The starting design is a nanobody modelled against an Rrf2 family transcriptional regulator from Candidatus Gottesmanbacteria, with its CDRs and part of its framework lying across a largely helical surface. All structures and changes in binding described here are computed, not measured.

Target: MKISKKEDFSLIFMSILAKEYSDKYIPLSYVAERANFSVLFLKHIASALLKKGLVESKEGIGGGYRLSRKPKSISISEILEAITSNRISVPCEKSSCHVKKKECACHSLWDNLSSKMSSYLKAISLAEFVNQ

Starting design: QVQLQESGGGLVQAGGSLRLSCAASGYTLSGVASGWYRQAPGKEREFVAAIDKYGNILYADSVKGRFTISRDNAKNTVYLQMNSLKPEDTAVYYCAADDPVRPDDLYWGQGTQVTVSS

Backbone model:
Amino acid sequence: MKISKKEDFSLIFMSILAKEYSDKYIPLSYVAERANFSVLFLKHIASALLKKGLVESKEGIGGGYRLSRKPKSISISEILEAITSNRISVPCEKSSCHVKKKECACHSLWDNLSSKMSSYLKAISLAEFVNQ
Amino acid sequence: QVQLQESGGGLVQAGGSLRLSCAASGYTLSGVASGWYRQAPGKEREFVAAIDKYGNILYADSVKGRFTISRDNAKNTVYLQMNSLKPEDTAVYYCAADDPVRPDDLYWGQGTQVTVSS
Repeated sequence: MKISKKEDFSLIFMSILAKEYSDKYIPLSYVAERANFSVLFLKHIASALLKKGLVESKEGIGGGYRLSRKPKSISISEILEAITSNRISVPCEKSSCHVKKKECACHSLWDNLSSKMSSYLKAISLAEFVNQ
Repeated sequence: QVQLQESGGGLVQAGGSLRLSCAASGYTLSGVASGWYRQAPGKEREFVAAIDKYGNILYADSVKGRFTISRDNAKNTVYLQMNSLKPEDTAVYYCAADDPVRPDDLYWGQGTQVTVSS
């Protein structure tokens, strides 16, 4: 498993919203300046988070983004799943494999690892993450 | 006056390739992020790919492995190489870039039509 730039940007974006958590909306330019990211990248990430209900948006003056729920009620797993579902990539799943998946011990090992990692990430709230 | 001009669209058979270009005038792309969105009829405009000033690249999951974004700073142009095209790639493709004057907005091109026939 590796953390993509998209996942990294998403965690940073959500962390800034958590630190600024209030009834106010945070403009993307504020996030872009603090994180040294482009607004173009953040719009893409924000769209994915919006579709999954992790953030709310408001257009116009005074608009931007904010968390839809308290940081303590949002898990790191939810954030990463909003961006991608593929946590671990194995060669036999990406290319032809000589062994059937149900008979493959390697496939079973990687499925178990993926499950354990998901459970671990579900246990970490955004509030805990930003307080580290 | 800032202008983003797309070119390279057209009709192609499924499995084929196209290369889109977006030339900027009145604006330097090397210092900002730029990229591509697309809009199919009756659907919302969706992200395709982008490249930032540091060379970091993001792709939509639906195009990853088939499309390649690149930038030529000397020509002030961003490109989208589209391989293994599918009918569902049919859309108007828009160039977009960060707007340094209106920091919550993007500059947009007028779009170029890509049609993939089966």

Numbering is sequential along each chain and follows no antibody scheme. Binder A33 and A50 rest against target L40 and F41, binder D52, N56 and L58 gather around that phenylalanine, and binder F47 meets target H44. In the binder's CDR3, D98 hydrogen-bonds to the backbone of target L40, and D104 to that of target L28 and S29. Each round mutates the baseline, meaning the best binder so far.

Round 1 makes A50L, D52V and N56S, and one would expect this variant to bind far more weakly than the baseline. All three original CDR2 residues touch target F41, and the variant has no reliable pose. Leucine may crowd target L40 and F41 while serine gives up reach toward target K5, but the effects cannot be separated.

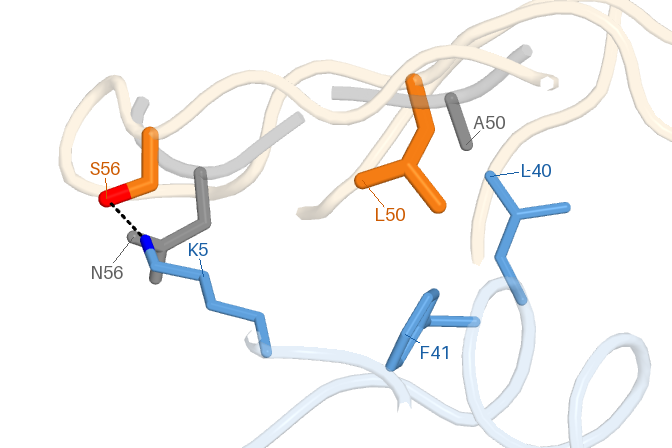
A50L and N56S beside target K5, L40 and F41, with old side chains gray, new ones orange and target residues blue. Each close-up shows one of several predicted models, with close polar atoms joined by dashes; the discussion ignores those that don't recur across predictions.

In round 2, D99N, P100L and P103L are predicted to leave binding about the same, so the baseline stays. Binder positions 99 and 100 make no lasting contact before or after. Binder P103 rests on target S29, whereas leucine only grazes target S29 and V39, suggesting that the proline's contact matters little.

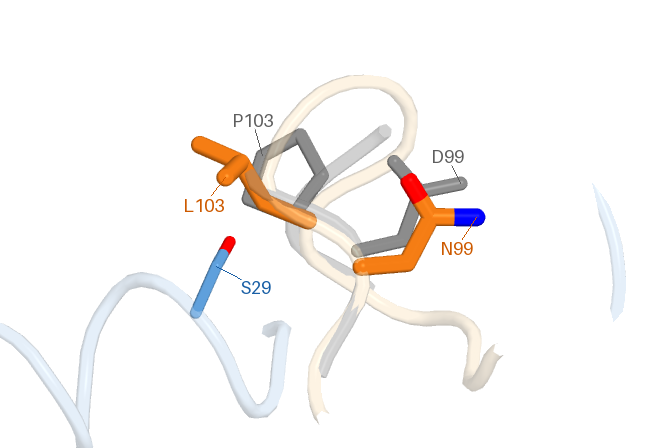
P103L and D99N with target S29.

Were the binder to take on Y54N and P100R, as in round 3, the computed result would be essentially unchanged binding. The shorter asparagine loses the tyrosine's hydrogen bond to target N36, and arginine finds no steady partner. That bond appears dispensable, and neither mutation is kept.

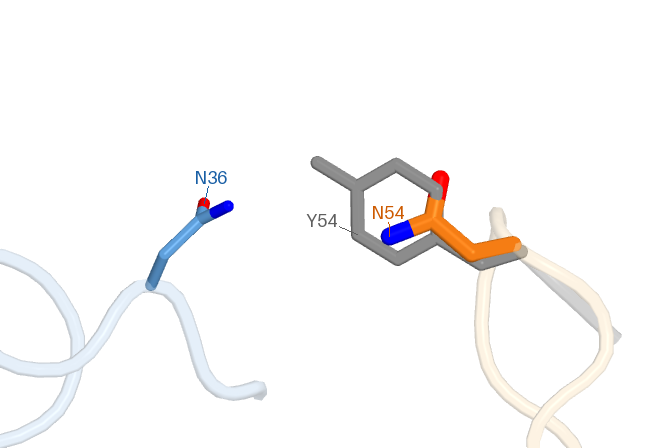
Y54N with target N36.

Round 4 looks at A50V and D52E, and the predicted call is stronger binding. Valine keeps the contact with target L40 and F41 while offering more hydrophobic surface. Where aspartate lay against target F41, the longer glutamate meets target F37 and S38, hydrogen-bonding to the serine's side chain and backbone.

Elsewhere, binder Y37 gains hydrogen bonds to the target backbone at L40 and H44, and binder F47 reaches target L40. Binder Y54 releases target N36, and binder L58 leaves target K6. Either mutation could drive this adjustment, and both enter the baseline.

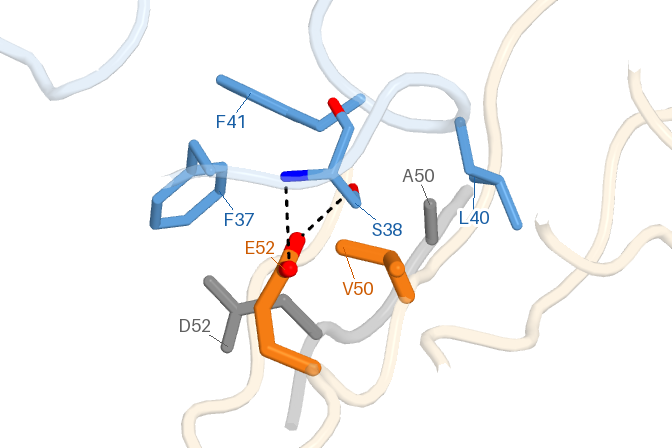
D52E and A50V with target F37, S38, L40 and F41.

The round 5 variant, A96G, D98N and D104E, is predicted to bind worse. Glycine nearly loses alanine's contact with target L40. Binder D98 accepts hydrogen bonds from the backbone of target V39 and L40, but neutral asparagine makes no steady contact. Binder E104 still bonds to target S29 yet misses the backbone of target L28 and S29. These losses plausibly outweigh new contacts from binder L58 to target F9 and binder W108 to target L40.

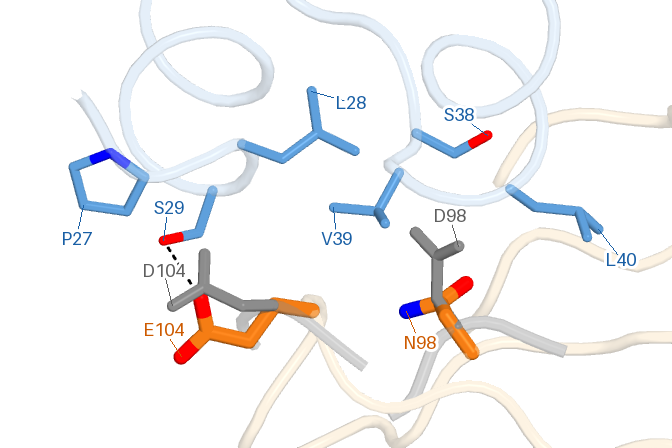
D104E and D98N with target P27, L28, S29, S38, V39 and L40.

When it comes to S34D and L106R in round 6, modelled binding gets much worse, with no dependable pose. Binder L106 lies against target V39 and L40, and binder S34 skims that leucine. Placing charges beside this hydrophobic patch is a likely cost.

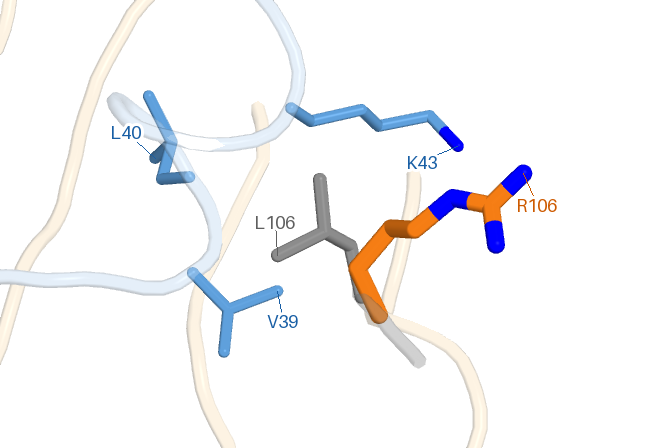
L106R laid onto the baseline's pose, with target V39, L40 and K43.

Round 7 brings S34K, G35T and A96L, from which one would expect far weaker binding. The small original residues all sit near target L40, with the alanine in firm contact. The variant cannot be placed with confidence, perhaps because larger side chains fill the space that the target's leucine needs.

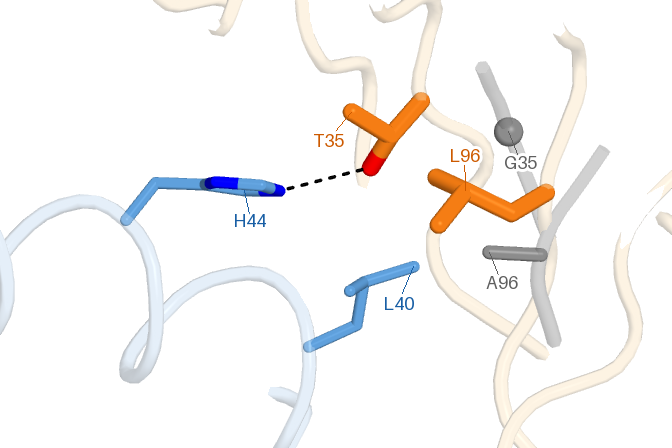
G35T and A96L with target L40 and H44.

In round 8, L58G, P103V and L106G sharply reduce predicted binding and leave the pose uncertain. Binder L58 covers target K5, F37 and F41, while binder L106 covers target V39 and L40. Glycine strips away both hydrophobic side chains, which probably matters more than replacing the proline beside target S29.

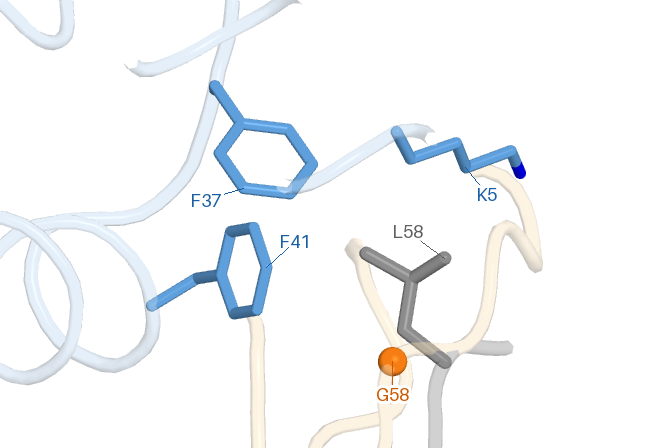
L58G with target K5, F37 and F41.

Were the binder to adopt round 9's A33Q, E52L and P103E, the modelled result would be a large loss of binding. No clear pose emerges. Leucine cannot reproduce glutamate's hydrogen bonds to target S38, and glutamine may be too large beside target S38 and L40. The part played by the new charge near target S29 is unknown.

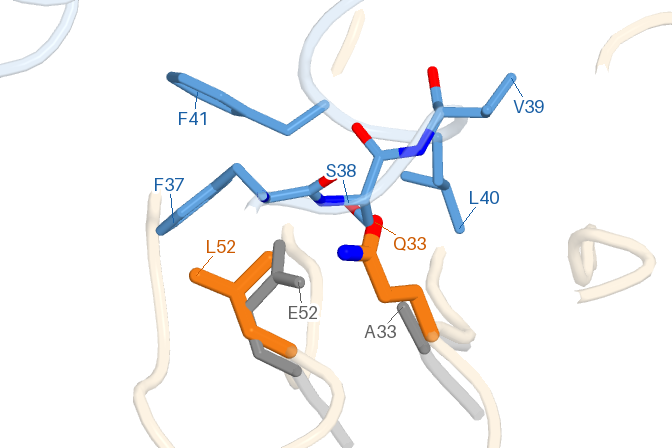
E52L and A33Q laid onto the baseline's pose, with target F37 through F41.

Round 10 looks at V50A, D99N and P103L, and the predicted call is weaker binding. Alanine only brushes target L40 and loses target F41. Binder E52 and L58 also come off target F37, and binder A96 off target L40. The other two mutations were tolerated in round 2, which points to the lost valine as the likely cause without isolating it.

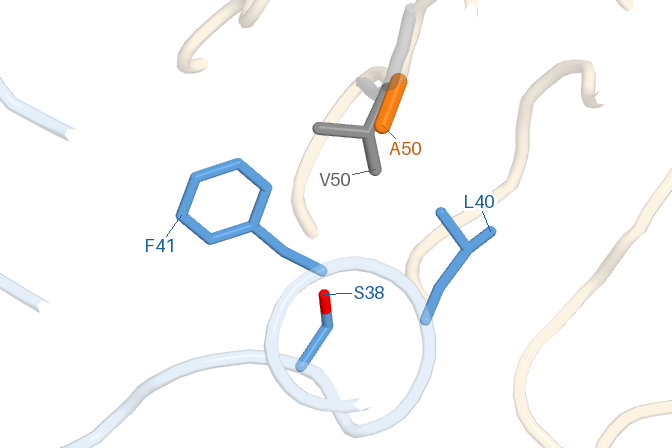
V50A with target S38, L40 and F41.

The round 11 variant, E52W, L58V and A97L, is expected to bind worse. Tryptophan lies against target N36 and F37 but forfeits the hydrogen bonds to target S38. Valine holds target K5 and F41 while falling short of F37, and binder D98 loses its packing against target V39. Binder position 97 remains marginal, so the CDR2 changes seem the likelier explanation.

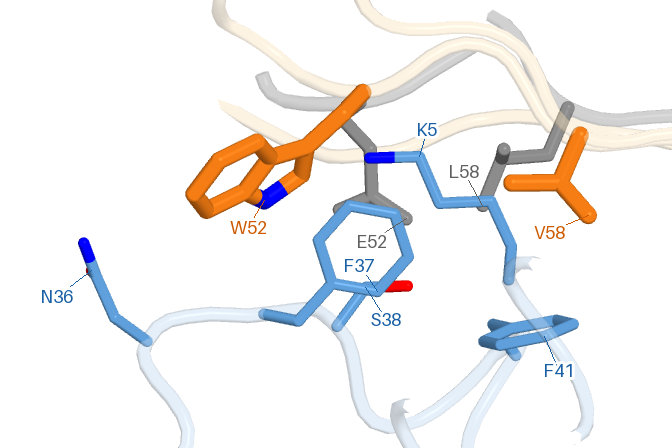
E52W and L58V with target K5, N36, F37, S38 and F41.

As for T28D, D99N and P103K in round 12, computed binding gets better, and all three join the baseline. Binder positions 28 and 99 have no stable contact in either form, and lysine trades proline's packing on target S29 for a glancing touch on target S29 and V39. The contacts do not explain the gain, though altered charge or loop flexibility might.

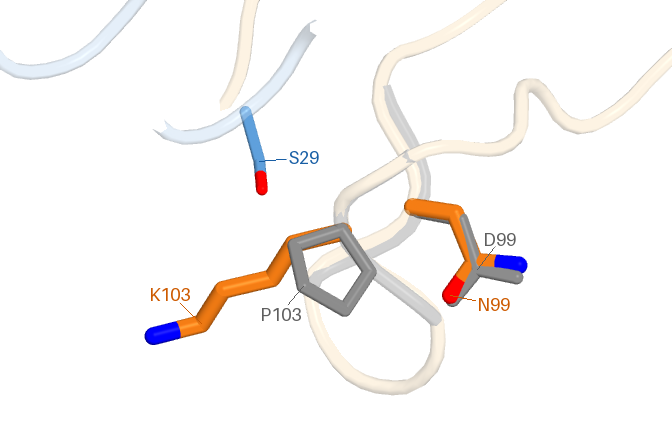
P103K and D99N with target S29.

Round 13 makes S30A and P100L, and one would expect the variant to bind about as tightly as the baseline. Neither position engages the target steadily, before or after, so the added hydrophobic surface apparently goes unused. The baseline stays.

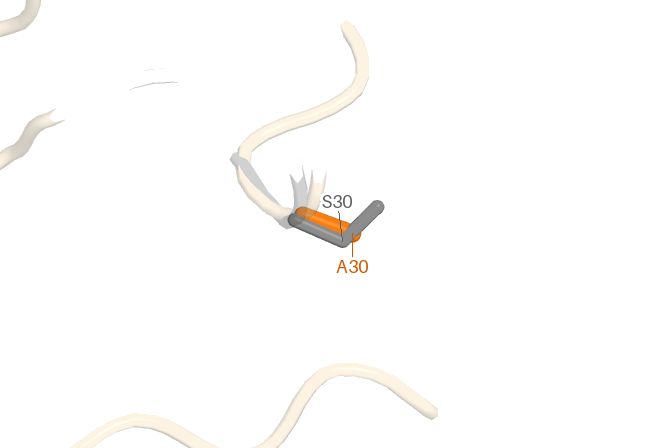
S30A, with no target residue near enough to draw.

In round 14, V50I, D98G and D104V greatly reduce predicted binding, and no trustworthy pose remains. The binder loses the carboxylates that hold the target backbone at V39 and L40 and at L28 and S29. This echoes round 5, although isoleucine might also crowd target L40 and F41.

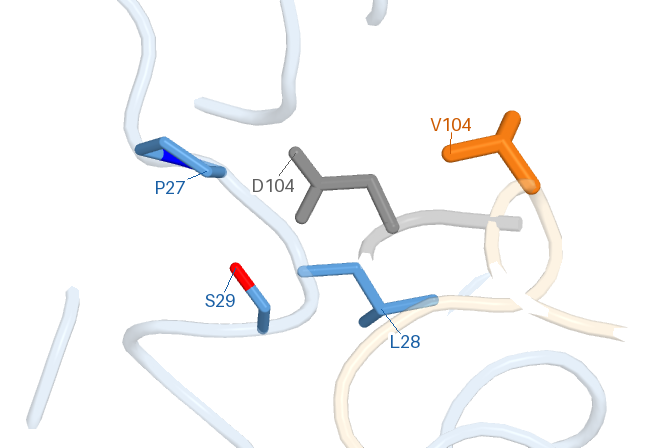
D104V laid onto the baseline's pose, with target P27, L28 and S29.

Were the binder to take on A33L and G35S, as in round 15, the computed result would be a steep loss of binding. The alanine lightly touches target S38 and L40, and the glycine just reaches the latter. The variant has no settled pose, but as in round 7, small residues may serve here by leaving room.

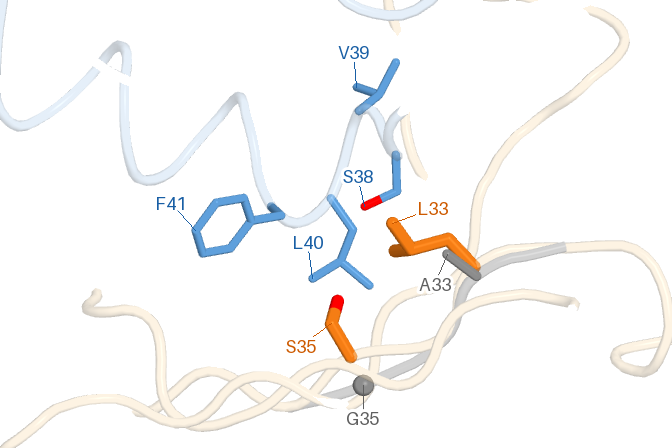
A33L and G35S laid onto the baseline's pose, with target S38 through F41.

Round 16 looks at E52Y, K103Y and D104L, and the predicted call is much weaker binding, without a credible pose. Tyrosine replaces the glutamate bonded to target S38, and leucine cannot hydrogen-bond to target L28 and S29 as aspartate does. These polar losses probably count for more than the lysine's slight contact.

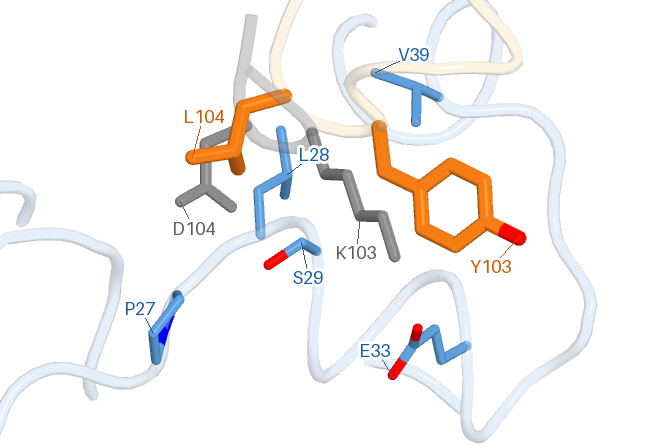
D104L and K103Y with target P27, L28, S29, E33 and V39.

The round 17 variant, S34L and V50E, is predicted to bind far worse, and its placement is unresolved. Glutamate puts a charge where valine meets target L40 and F41, while leucine adds bulk where serine skirts target L40. Either could spoil the fit.

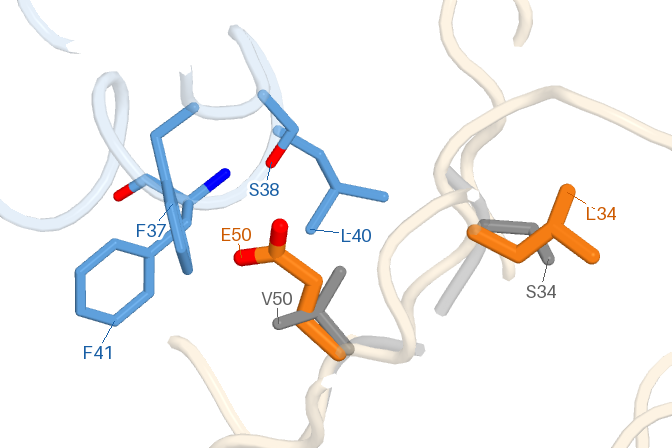
V50E and S34L laid onto the baseline's pose, with target F37, S38, L40 and F41.

The best design overall is the round 12 baseline, carrying T28D, A50V, D52E, D99N and P103K. It is predicted to bind far better than the start, with moderate confidence in the modelled interface.

Final design: QVQLQESGGGLVQAGGSLRLSCAASGYDLSGVASGWYRQAPGKEREFVAVIEKYGNILYADSVKGRFTISRDNAKNTVYLQMNSLKPEDTAVYYCAADNPVRKDDLYWGQGTQVTVSS

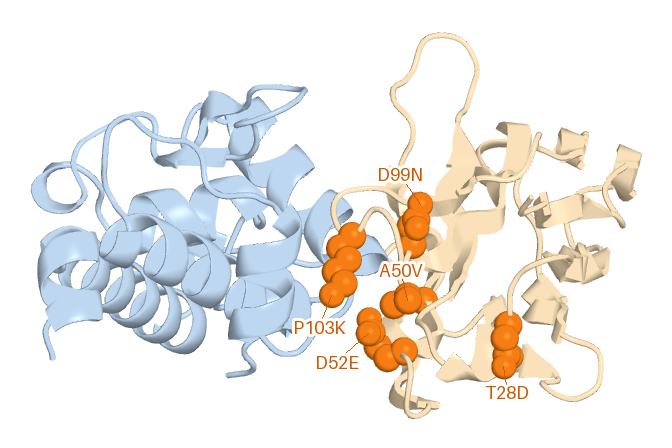
The final complex, with the target pale blue, the binder pale orange and side chains that differ from the start as orange spheres.

The predictions favor a close hydrophobic fit around target L40 and F41. Binder V50, L58 and L106 provide it, along with framework F47 and Y37, the latter also bonding to the target backbone. Binder W108 meets target K43 and binder E44 forms a salt bridge with target K51, though no round tests these framework residues. Around this core, the favored polar groups are acidic: binder E52 for target S38, binder D98 for the backbone of target V39 and L40, and binder D104 for target L28 and S29.

Binder positions 30, 54, 99, 100 and 103 appear more tolerant, and T28D, D99N and P103K are supported only as a set. Since every round combines mutations, the cautions are also inferences: avoid enlarging binder A33, S34, G35 or A96, trimming the hydrophobic side chains at binder 50, 58 and 106, placing new charges against target L40, or replacing the carboxylates that hold the target's backbone.